# Fitting a nanobody to the helices of peroxisomal membrane protein 11A

A surface that mixes charged and nonpolar groups poses a double problem: a binder must cover the greasy patches without burying charges that lack a partner. The site on peroxisomal membrane protein 11A from Culicoidea was such a surface, mostly helical, with lysines and arginines among aliphatic and aromatic side chains. The binder was a 122-residue nanobody. All structures and effects described here are a model's predictions, plausible but never tested by measurement.

Target sequence: MDIVIKLNSQTVGKDKVARLCQYSCRALWASKDGSGSIETVQLLKHIESILSSFRKLLRFGKGFEVLYSATAGLKLKELSAQLFITLGKIASGLFLLADHVVWLSRSGINKNINTNKWVDRSNRFWLISILFNLCRDVQELYRLFVYYSRSNIRNLQRTLYAVYRENKPLLVDTIKNVCDVFIPLNGLGILPVSNQTIGLLGAISSLMGLLPLVYPRLKF

Starting nanobody: QVQLQESGGGSVQAGGSLKLSCAASGRTISTYVIGWFRQAPGQDREFVATINSAGLTDYADSVKGRFTISRDNAKNTGYLQMNSLKPEDTAVYYCAAQDEDDYDSPLGEIYWGQGTQVTVSS

Residues are numbered sequentially along each chain, without an antibody numbering scheme. Each step mutated the current lead, the best design up to that point, and was compared with it.

## The CDR3 and CDR2 contacts

Step 1 introduced L107W in CDR3, and predicted binding was reduced. The leucine had rested against target P169, L170 and D173. Tryptophan kept L170, reached target I85, R136 and E140, and hydrogen-bonded to D137. However, binder D104 lost its salt bridge to target R59, and binder P106 left target N133. The bulky ring may have displaced the loop, and the starting design remained the lead.

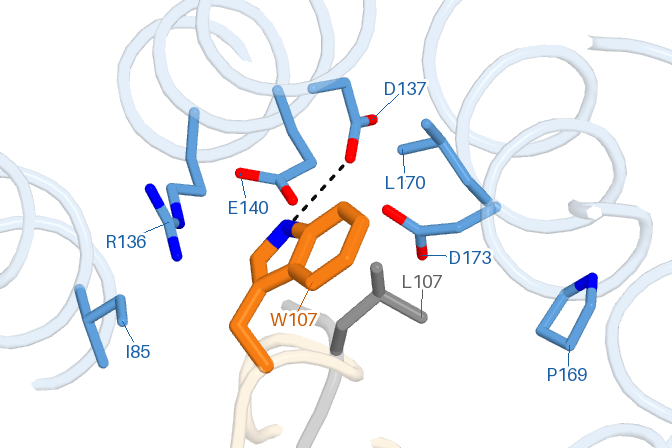
L107W near target R136, D137, P169 and D173, with the old side chain gray, the new one orange and target residues blue. Each close-up shows one of several predicted models, with close polar atoms joined by dashes; some don't hold up in repeat predictions, and the text doesn't count them.

Step 2 combined L56F in CDR2 with D104E in CDR3, and computed binding went up. Leucine 56 had packed only against target K6, whereas phenylalanine also covered I3, L7, L213, V214 and P216, a nonpolar patch suited to an aromatic ring. At position 104, the longer glutamate gave up a salt bridge to target K16, kept the one to R59, packed against F95 and hydrogen-bonded to W126. Both mutations were carried forward, although their contributions could not be separated.

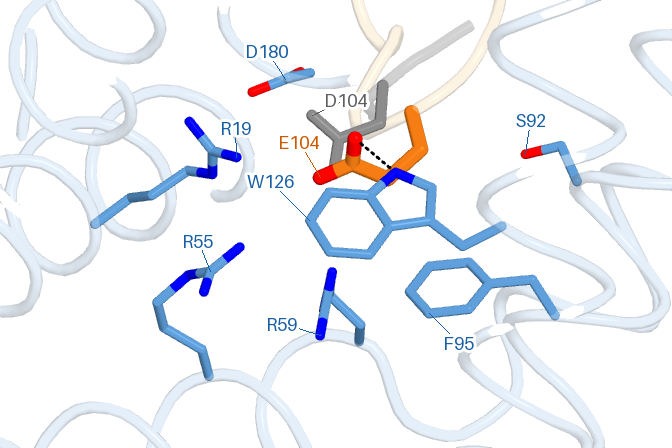
D104E among target R19, R55, R59, F95 and W126.

## CDR1 and the first part of CDR3

Step 3 paired I34Y in CDR1 with E100W in CDR3, and the variant underperformed in silico. Either residue at position 34 only grazed target F220. Tryptophan 100 kept the glutamate's contact with target L213 and added V12, P212 and K219, but forfeited the hydrogen bond to Q10. Binder Y103 also lost contact with target V12, D15 and K16. Crowding in CDR3 was a possible cause, though I34Y may have contributed, and neither mutation was kept.

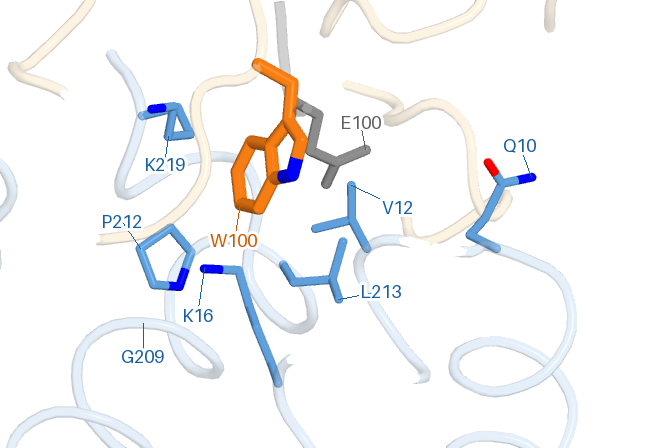
E100W beside target Q10, V12, P212, L213 and K219.

Step 4 made Q98R in CDR3, which improved predicted binding. Glutamine had simply lain against target K219, while arginine also hydrogen-bonded to its backbone. Further along the loop, binder E104 exchanged its hydrogen bond to target W126 for a salt bridge to R19, Y103 switched a hydrogen bond from target K16 to the V12 backbone, and P106 met target G88. Arginine's long reach probably supplied a useful anchor, and this variant became the current lead.

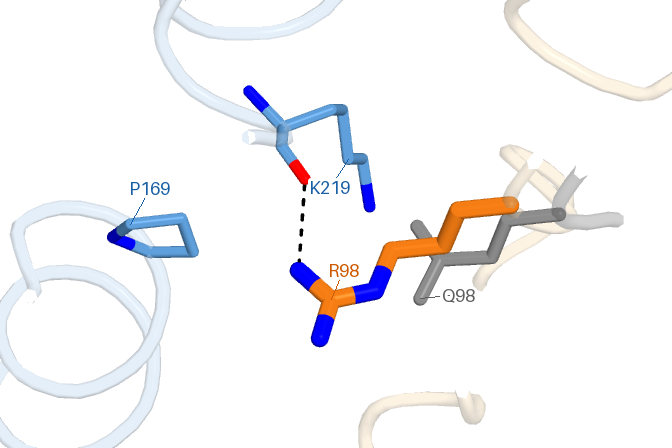
Q98R with target P169 and K219.

## CDR2 and the target's N-terminal helix

With step 5, A54L in CDR2, computed binding went up. Alanine had touched target K6 and Q10, and leucine extended that contact to L7. Binder L107 also gained packing against target P169, while S53 lost its hydrogen bond to target Q10 and R98 its packing on target K219. Better nonpolar coverage of the helix apparently outweighed these losses, and L54 joined the current lead.

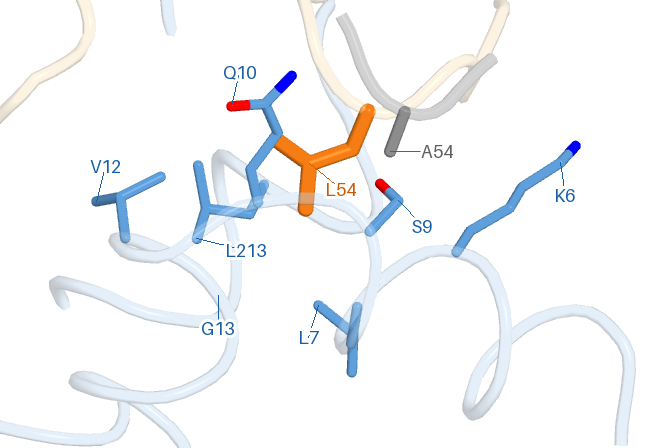
A54L against target K6, L7 and Q10.

Step 6 tested Y59F in CDR2 and left predicted binding essentially unchanged. Both rings made only glancing contact with target R217, so the hydroxyl seemed to contribute little to the interface. The tyrosine stayed.

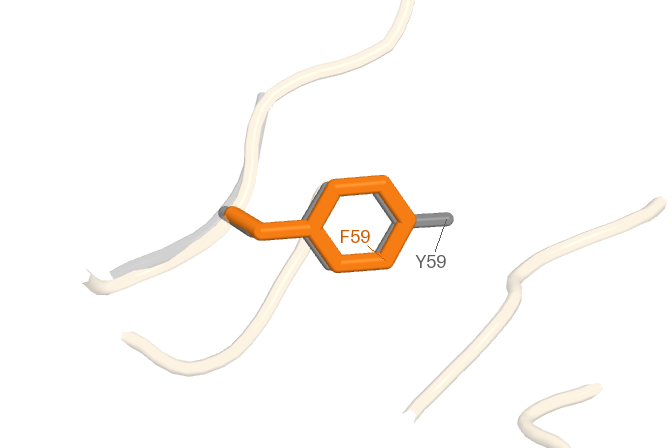
Y59F, with no target residue close enough to be drawn.

In step 7, F56P in CDR2 came with D101L in CDR3, and computed binding went down sharply. Proline lost the phenylalanine's contacts with target I3, K6 and L7 and merely brushed L213, V214 and P216. Neighboring binder L54 also came away from target K6 and L7. Leucine 101 packed against target E65, removing the aspartate's like-charge pairing there but also its salt bridge to K62, and binder D102 lost its bridge to target K16. Either the uncovered patch or the broken charge pairs could have explained the drop, and both mutations were discarded.

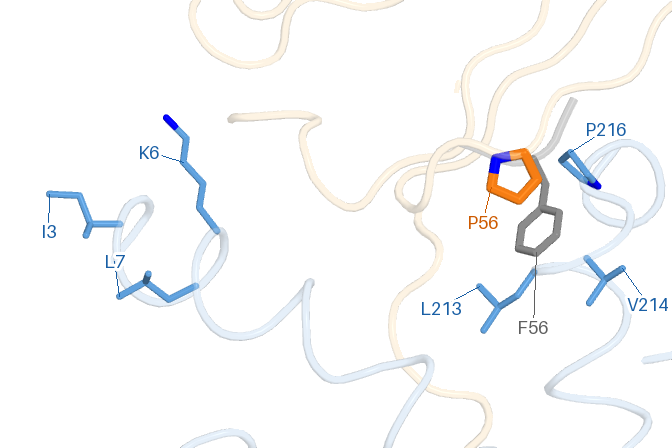
F56P facing target I3, K6, L7, L213, V214 and P216.

Step 8, G55D in CDR2, performed about as well as the current lead in silico. Like glycine, aspartate hydrogen-bonded to target K6 through its own backbone. The added carboxylate formed no salt bridge with that lysine, and the mutation was not retained.

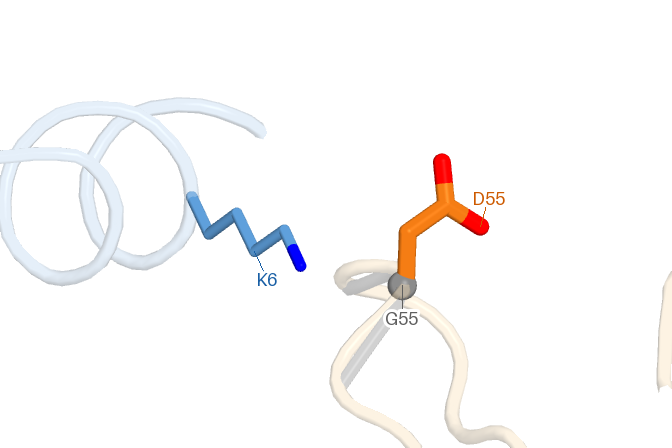
G55D next to target K6.

## Around positions 107 and 108 of CDR3

Step 9 joined T57S in CDR2 to L107Y in CDR3, and predicted binding was reduced. Threonine and serine alike scarcely reached target P216. Leucine 107 had packed against target P169 and D173, with its backbone hydrogen-bonded to R136, but tyrosine kept only a faint contact with D173. Binder Y103 also lost hold of target V12. The contacts pointed to position 107 as the likelier cause, without isolating it, and the pair was dropped.

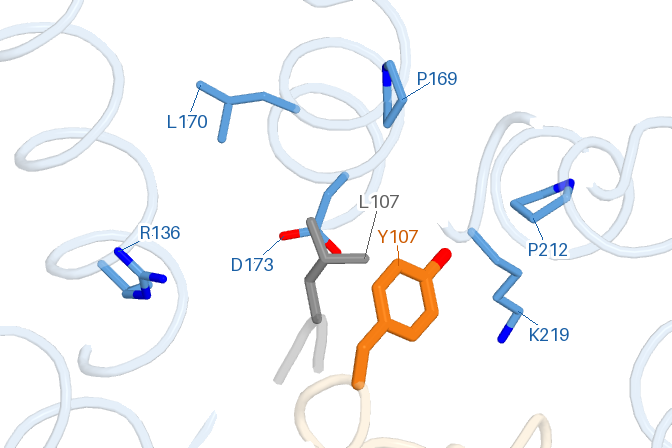
L107Y near target R136, P169, L170 and D173.

Step 10 made L107G alone, which underperformed in silico and was set aside. The packing on target P169 and D173 and the backbone hydrogen bond to R136 disappeared, leaving a marginal contact with I85. Together with the tryptophan result, this suggested that the position needed a side chain of intermediate size.

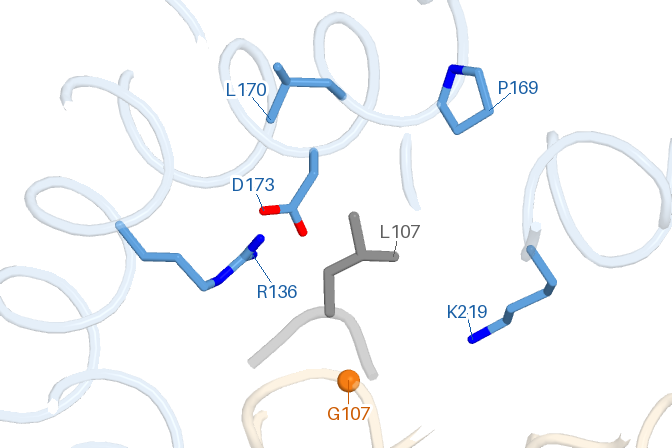
L107G with target R136, P169, L170 and D173.

After step 11, G108L in CDR3, computed binding held about level. Glycine had skimmed target R136, and leucine skimmed I85 and K89 instead. The added bulk found no substantial packing, and the current lead kept its glycine.

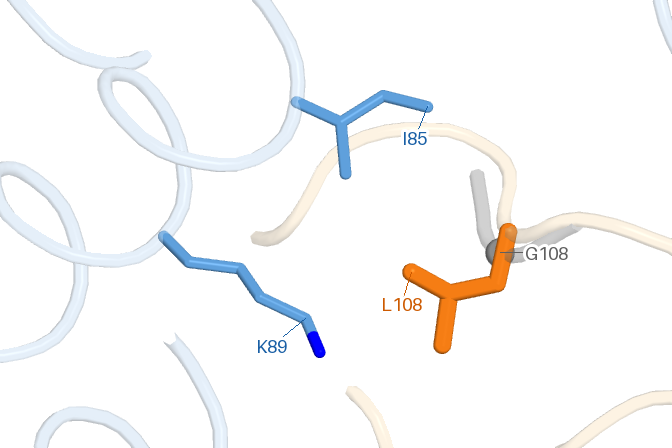
G108L near target I85 and K89.

## The CDR1 rim and neighboring loops

Step 12 introduced R27T in CDR1, with predicted binding practically unchanged. Arginine had lightly touched target S69 and A72, whereas threonine made no stable contact. Binder D102 lost its salt bridge to target K16 without evident cost, suggesting that this bridge was dispensable. The mutation was not adopted.

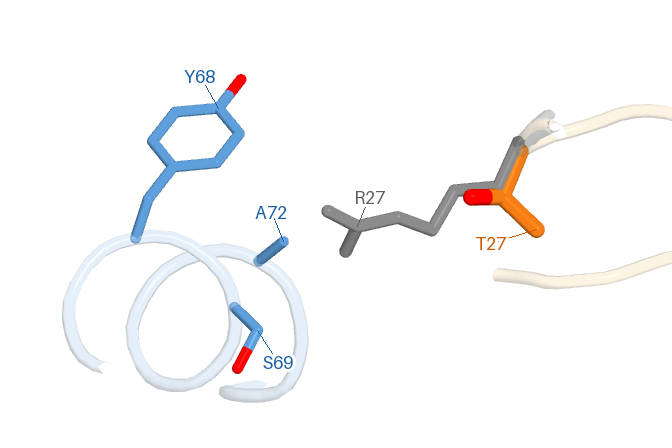
R27T beside target Y68, S69 and A72.

Step 13 brought S53M into CDR2, and computed binding hardly moved. Serine had been just within reach of target Q10. Methionine packed against Q10 and V12, but binder L54 lost its contact with target K6. The gain and loss may have canceled, and serine remained.

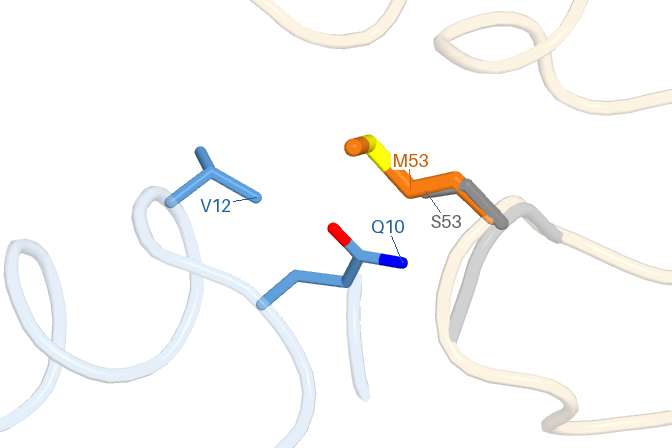
S53M against target Q10 and V12.

Step 14 combined L54V in CDR2 with L107F in CDR3, and the variant underperformed the current lead in silico. The shorter valine kept target Q10 and met L213 but lost K6 and L7. Phenylalanine left target P169 and D173 for R136, E140 and L170, much as tryptophan had, and the backbone hydrogen bond to R136 was lost. Binder Y103 shifted from target V12 and D15 toward R59 and L96, while E104 gained a salt bridge to target K89. Either mutation could have been responsible, and neither was kept.

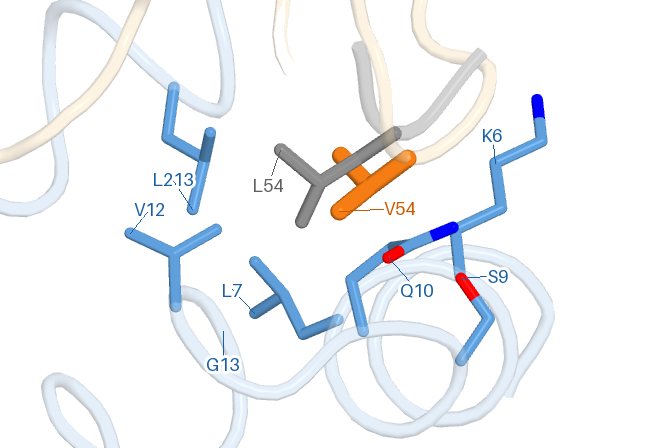
L54V near target K6, L7, Q10 and L213.

## What the predictions favor at this site

The best design was the lead from step 5, carrying A54L, L56F, Q98R and D104E. Its predicted binding was greatly improved over the start, and its interface was modeled with confidence.

Final nanobody: QVQLQESGGGSVQAGGSLKLSCAASGRTISTYVIGWFRQAPGQDREFVATINSLGFTDYADSVKGRFTISRDNAKNTGYLQMNSLKPEDTAVYYCAARDEDDYESPLGEIYWGQGTQVTVSS

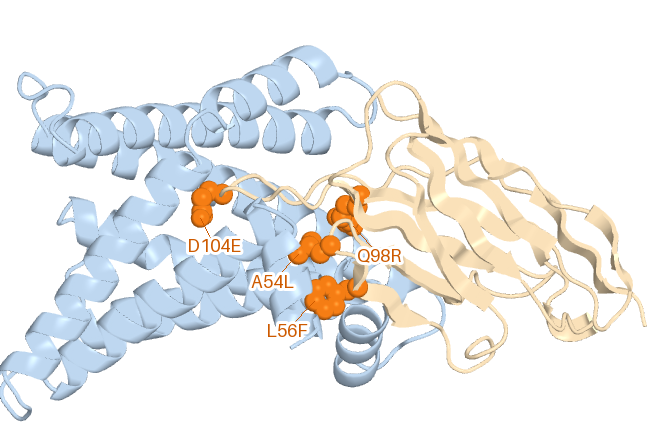
The final complex, with the target pale blue, the binder pale orange and side chains that differ from the start as orange spheres.

The predictions favored nonpolar coverage from CDR2: leucine at binder position 54 against target K6, L7 and Q10, and phenylalanine at 56 across the patch around target I3, L7, L213 and V214. Binder V33, F37, F47, T50 and A96, never varied, packed around the target's C-terminal residues from P216 to F220.

In CDR3, the favored design placed arginine at 98 to reach the backbone of target K219, aspartate at 101 opposite target K62, and glutamate at 104 among target R19, R55 and R59. Support for F56, D101 and E104 came only from paired mutations. Binder Y103 lay against target V12 and D15, and several weaker variants disturbed it. Position 107 did best with leucine against target P169 and D173.

The mutations tried singly at binder positions 27, 53, 55, 59 and 108 made little predicted difference. The results argued against glycine or an aromatic ring at 107 and, less directly, against proline at 56, valine at 54, tryptophan at 100 and loss of the negative charge at 101.